Design review of a minibinder against MarR

The binder covers a mostly helical surface of MarR, the multiple antibiotic resistance protein from Rhodobacterales, where aliphatic and aromatic side chains lie among charged ones. All structures and binding changes here are computed predictions, not observations.

Target: MTQHAHFHALLHSADLLEKRLTERLAPLGVRPRQARILVAIDVIGPTSQTILASEFDITKGSMSTMIDRLLSLDLVAREKSKTDMRGDIVSLTTKGTALIADIHDAWSDMDVIMEEALGVDKKQKLCTLARELVMALGGKIPGKR

Starting binder: MLAFDFFSRPLTPAEQARVWRRAREVMREARASGTRKDPKTRYALRFYADLMPGDPEAVRAVEEFLSS

Each round makes swaps in the current lead, initially this 68-residue binder.

Round 1 changes arginine 22 to lysine and phenylalanine 47 to tryptophan, and is predicted to be advantageous. In helix 2, Lys22 preserves the salt bridge to target Asp42. In helix 3, Trp47 still meets target Val39, His104 and Trp107 and adds Val43, so the larger ring may fill this patch better. Both swaps are carried forward.

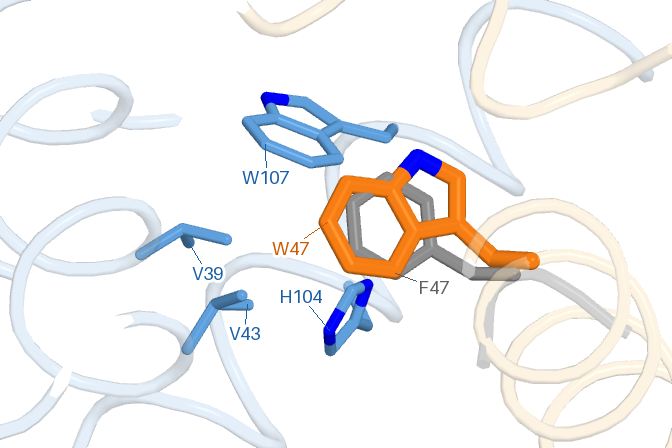
Phenylalanine 47 (gray) to tryptophan (orange), with target Val39, Val43, His104 and Trp107 (blue). The close-ups each come from a single predicted structure, whose polar contacts are dashed; the text follows the consensus of the predictions, so the two can differ.

Round 2 swaps phenylalanine 6 to glutamine, phenylalanine 7 to methionine and tyrosine 48 to glutamine. The set is predicted to be severely damaging, and no reliable complex emerges. Binder Tyr48 was peripheral, but the phenylalanines covered target Val39, Ala40, Val43 and Ile44, so lost hydrophobic packing is a plausible cause.

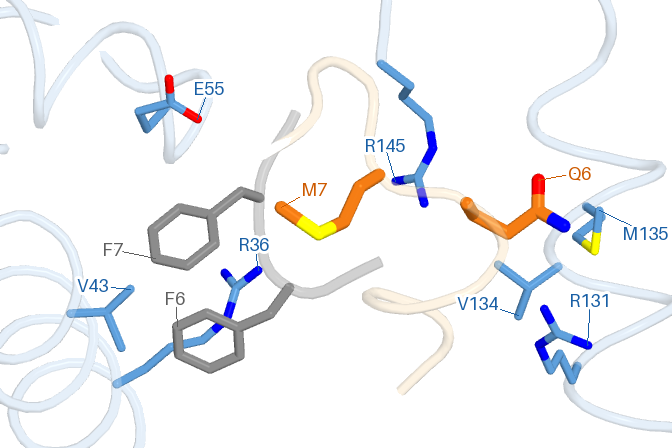
Phenylalanine 6 to glutamine and phenylalanine 7 to methionine, overlaid on the earlier pose by target Arg36 and Val43.

In round 3, aspartate 5 to tryptophan, arginine 9 to tyrosine, tyrosine 43 to glutamine and tryptophan 47 to threonine are predicted to be very damaging. The binder cannot be placed with confidence. Tyrosine cannot reproduce arginine's salt bridge to target Glu55, and threonine is probably too small for tryptophan's patch.

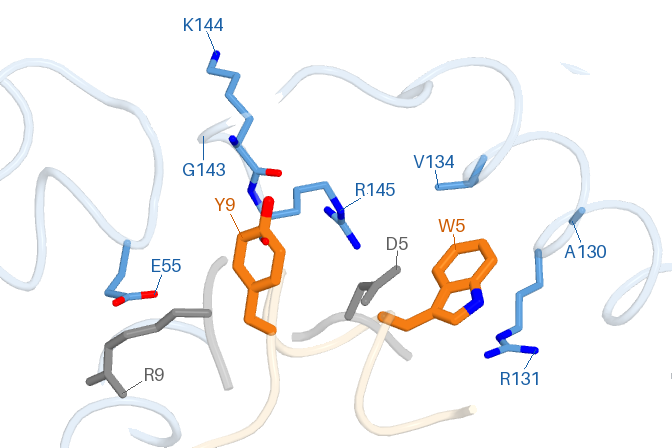
Arginine 9 to tyrosine and aspartate 5 to tryptophan, overlaid on the earlier pose by target Glu55 and Arg131.

Round 4 combines arginine 9 to lysine, arginine 18 to lysine, lysine 40 to leucine and tyrosine 43 to glutamine, and is predicted to be highly damaging. Docking becomes uncertain. Losing the salt bridge from binder Lys40 to target Asp109 may contribute, and lysine may imitate arginine's hydrogen bonding poorly.

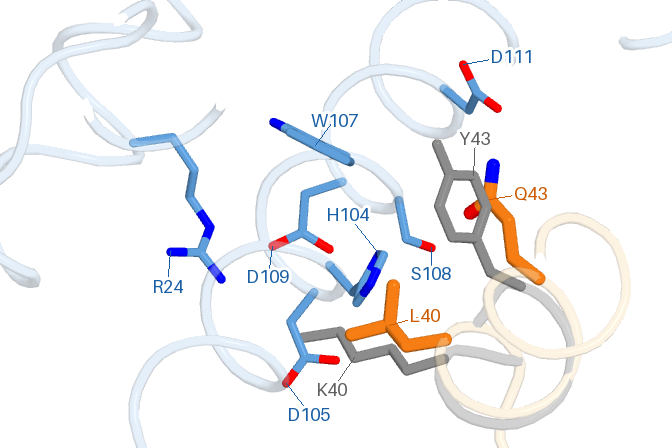
Lysine 40 to leucine and tyrosine 43 to glutamine, overlaid on the earlier pose by target Trp107 and Asp109.

Round 5 tries phenylalanine 4 to serine, arginine 18 to histidine, tyrosine 43 to aspartate and tryptophan 47 to phenylalanine, a set predicted to be damaging. The binder's His18 and Phe47 retain the old partners, but its Ser4 leaves target Arg131 and Val134. Binder Asp43 hydrogen-bonds to target Ser108 while approaching Asp105, possibly at an electrostatic cost.

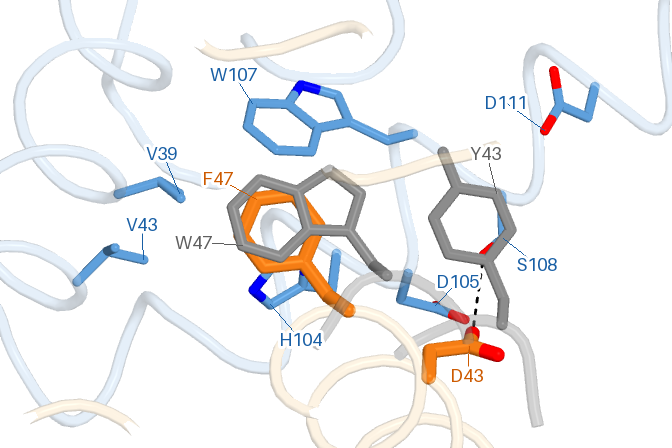
Tryptophan 47 to phenylalanine and tyrosine 43 to aspartate, near target Asp105, Trp107 and Ser108.

Phenylalanine 4 to glutamate, phenylalanine 6 to leucine, lysine 22 to arginine and tryptophan 47 to phenylalanine make up round 6, which is predicted to be damaging. Binder positions 6 and 47 both lose target Trp107, and binder Ser8 loses its hydrogen bonds to target Glu55. Either loss could explain the decline.

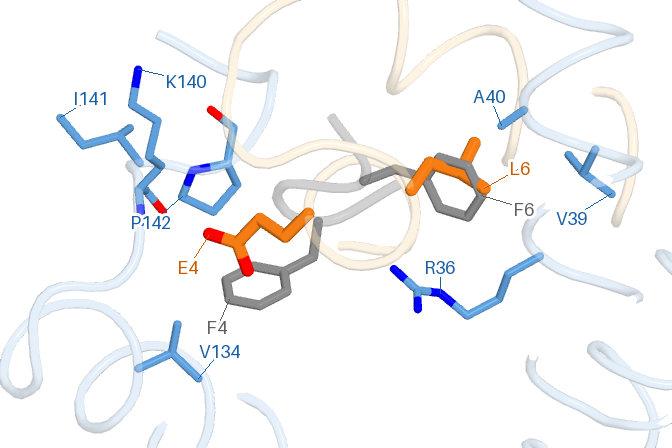
Phenylalanine 6 to leucine and phenylalanine 4 to glutamate, near target Arg36, Val39 and Pro142.

Round 7 brings serine 8 to histidine, arginine 9 to threonine and tryptophan 47 to methionine. These are predicted to be severely damaging, leaving no dependable pose. The two loop residues held target Glu55 through hydrogen bonds and a salt bridge, so polar and aromatic contacts probably suffer together.

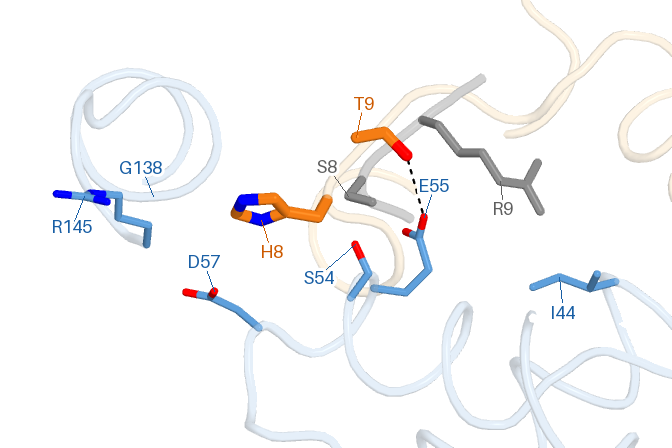
Serine 8 to histidine and arginine 9 to threonine, near target Glu55.

Round 8 pairs methionine 1 to aspartate with valine 19 to tryptophan and is predicted to be very damaging. The methionine lay against target Arg131, and the valine only grazed target Val43. With no trustworthy new pose, the contacts leave this unexplained, though tryptophan might crowd helix 2.

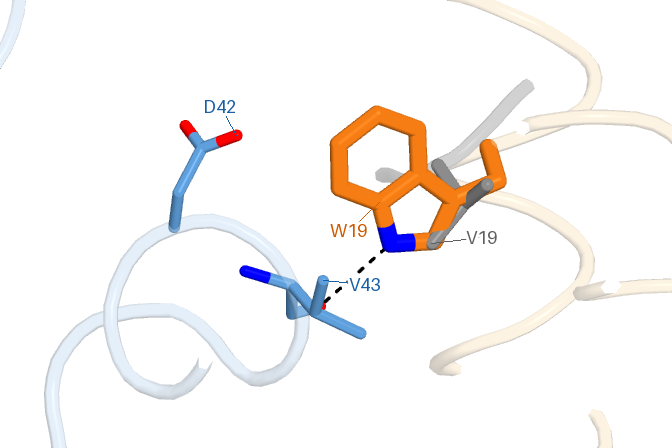
Valine 19 to tryptophan, near target Asp42 and Val43.

In round 9, phenylalanine 4 to glutamine, aspartate 5 to glutamate, phenylalanine 7 to tyrosine and serine 8 to lysine are predicted to be highly damaging. In the binder's loop, Tyr7 loses target Ile44 and Lys8 loses the hydrogen bonds to target Glu55. New salt bridges to target Arg131 and Asp57 apparently cannot compensate.

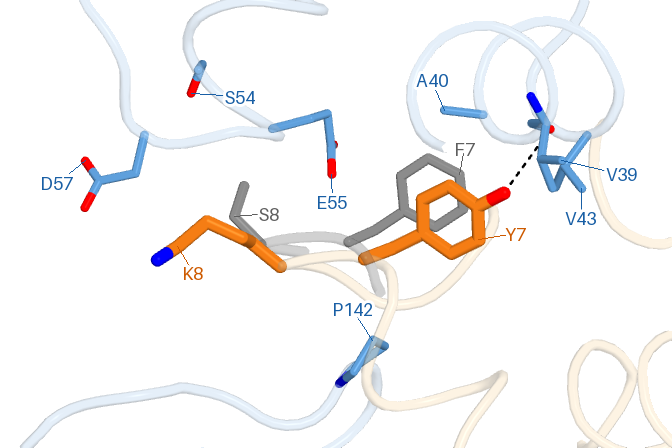
Phenylalanine 7 to tyrosine and serine 8 to lysine, near target Val43, Glu55 and Asp57.

Round 10 changes phenylalanine 4 to alanine, phenylalanine 6 to glutamine and serine 8 to proline, and is predicted to be damaging. Binder Ala4 makes no lasting contact, and Gln6 keeps target Arg36 and Trp107 but loses Val39 and Ala40. Proline lacks serine's hydroxyl and backbone NH, and the lost hydrogen bonds to target Glu55 may matter.

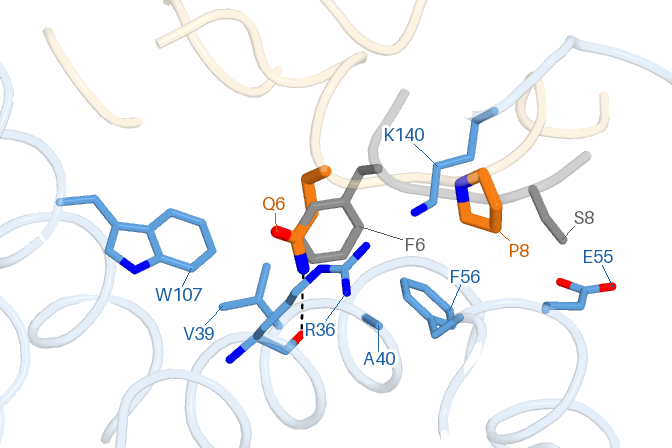
Phenylalanine 6 to glutamine and serine 8 to proline, near target Arg36, Glu55 and Trp107.

Leucine 2 to arginine, phenylalanine 7 to alanine, serine 8 to glutamine and lysine 40 to asparagine follow in round 11. They are predicted to be severely damaging, with no convincing complex. Alanine is probably too short to cover target Ala40, Val43 and Ile44, and neutral asparagine cannot keep the salt bridge to target Asp109.

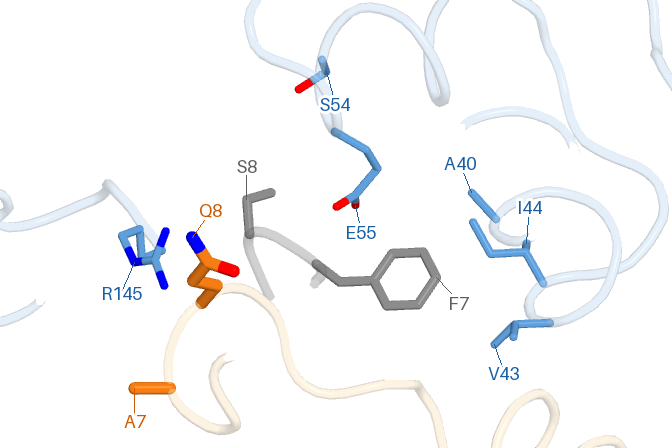
Serine 8 to glutamine and phenylalanine 7 to alanine, overlaid on the earlier pose by target Ile44 and Glu55.

Round 12 swaps aspartate 5 to tryptophan, serine 8 to tryptophan and arginine 18 to asparagine, a combination predicted to be very damaging. Binder Trp5 finds no stable partner, Trp8 trades target Glu55 for Val134, and Phe7 slips off target Ile44. Bulk seems to displace the loop, although binder Asn18 still bonds to the target backbone.

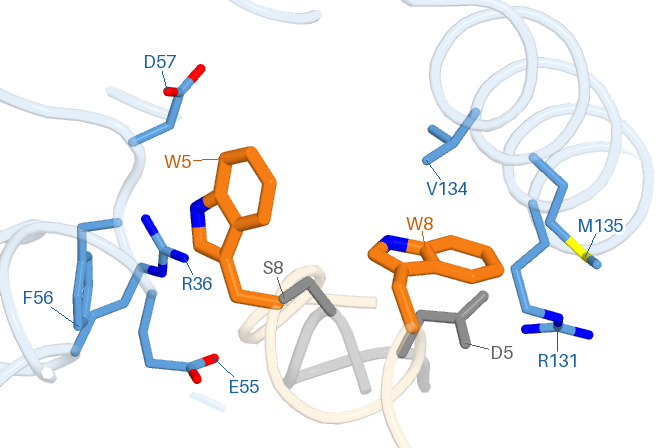
Serine 8 and aspartate 5 to tryptophan, near target Glu55 and Val134, with the old binder overlaid on the new pose.

Round 13 combines phenylalanine 4 to alanine, proline 39 to arginine and alanine 44 to arginine, and is predicted to be advantageous. Where proline merely brushed target Ser108, binder Arg39 hydrogen-bonds to it, pairs with target Asp109 and rests against Val112. Binder Arg44 newly reaches target Ala101 and His104. Ala4 gives up the ring's packing, but neighbouring Asp5 gains a salt bridge to target Arg131. Long, basic side chains on helix 3 plausibly suit this acidic target helix, though no swap is tested alone. All three enter the current lead.

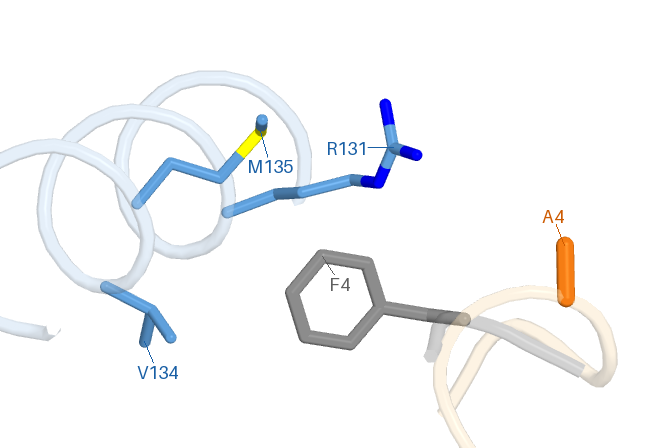
Phenylalanine 4 to alanine, near target Arg131, Val134 and Met135.

In round 14, serine 8 to tyrosine, lysine 22 to tyrosine, tyrosine 43 to threonine and tryptophan 47 to phenylalanine are predicted to be highly damaging. Position 8 leaves target Glu55, the salt bridge to target Asp42 becomes a hydrogen bond, and positions 43 and 47 both lose target Trp107. These losses probably add up.

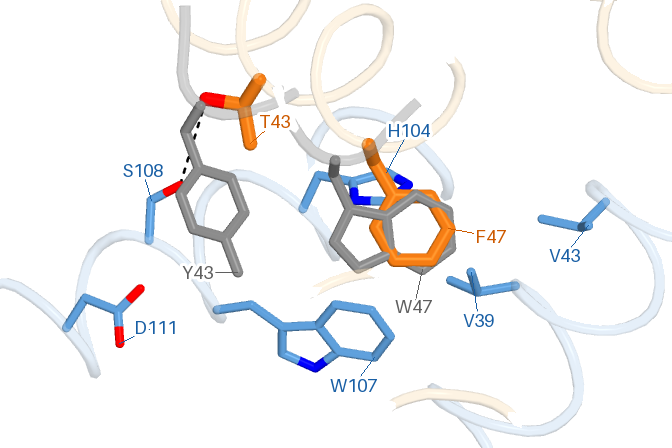
Tryptophan 47 to phenylalanine and tyrosine 43 to threonine, near target His104, Trp107 and Ser108.

Round 15 tries glutamate 15 to leucine, lysine 22 to histidine and tyrosine 48 to valine, which are predicted to be severely damaging. The binder shifts: its Leu15 moves from target Ile44 to Ile51 and Glu55, while its Val48 has no steady partner. Salt bridges to target Asp42 and Glu55 disappear, suggesting that they help position the binder.

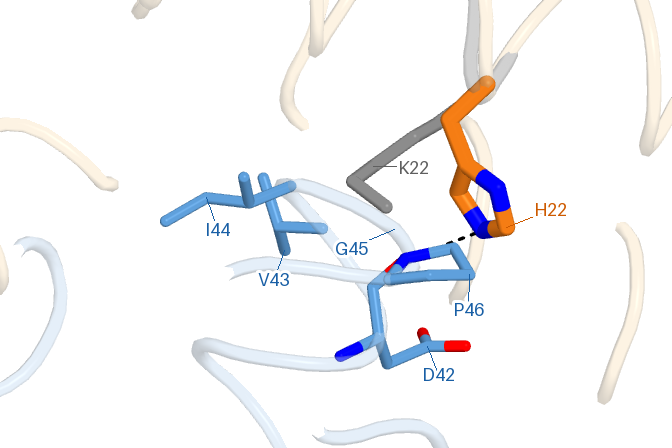
Lysine 22 to histidine, near target Asp42, Ile44 and Gly45, with the old binder overlaid on the new pose.

Round 16 changes phenylalanine 6 to histidine, arginine 36 to glutamate, tyrosine 43 to aspartate and serine 68 to alanine. The set is predicted to be advantageous and is kept. Binder His6 retains only target Trp107, and binder positions 36 and 68 still make no lasting contact. Binder Asp43 hydrogen-bonds to target Ser108 near the like-charged Asp111, while binder Arg39 switches from target Asp109 to Glu115. These contacts do not clearly explain the gain.

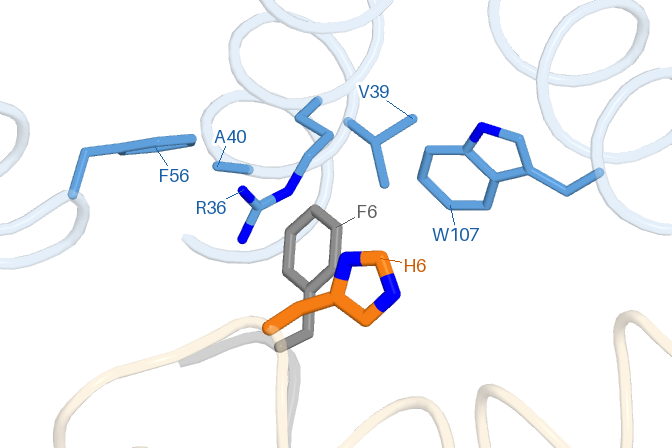
Phenylalanine 6 to histidine, near target Arg36, Val39 and Trp107.

The best design carries the swaps of rounds 1, 13 and 16. Together they are predicted to be strongly advantageous over the start, with a confidently modelled interface.

Final binder: MLAADHFSRPLTPAEQARVWRKAREVMREARASGTEKDRKTRDRLRWYADLMPGDPEAVRAVEEFLSA

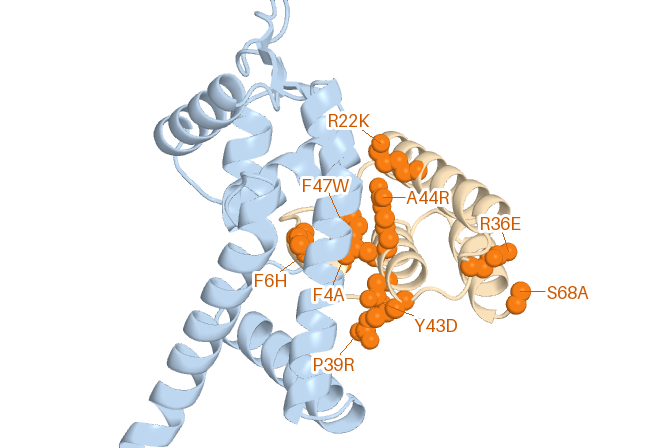
The final complex, with the target pale blue, the binder pale orange and changed side chains as orange spheres.

The predictions favor a hydrophobic centre, with binder Phe7 on target Ala40, Val43 and Ile44, and binder Trp47 on target Val39, Val43, His104 and Trp107. Around it they favor hydrogen-bond donors and positive charges: binder Ser8 and Arg9 for target Glu55, binder Arg18 and Lys22 for target Asp42, and binder Arg39, Lys40 and Arg44 along the target helix from Ala101 to Glu115.

Binder positions 4, 6 and 43 appear more adaptable, since Ala4 and Asp43 occur in both gains and losses, and His6 sheds contacts in an improved design. The predictions argue against shrinking Trp47, replacing Phe7, putting a large residue or proline at position 8, or removing the basic partners of the target's acids. Because swaps always come in groups, each of these preferences remains an inference.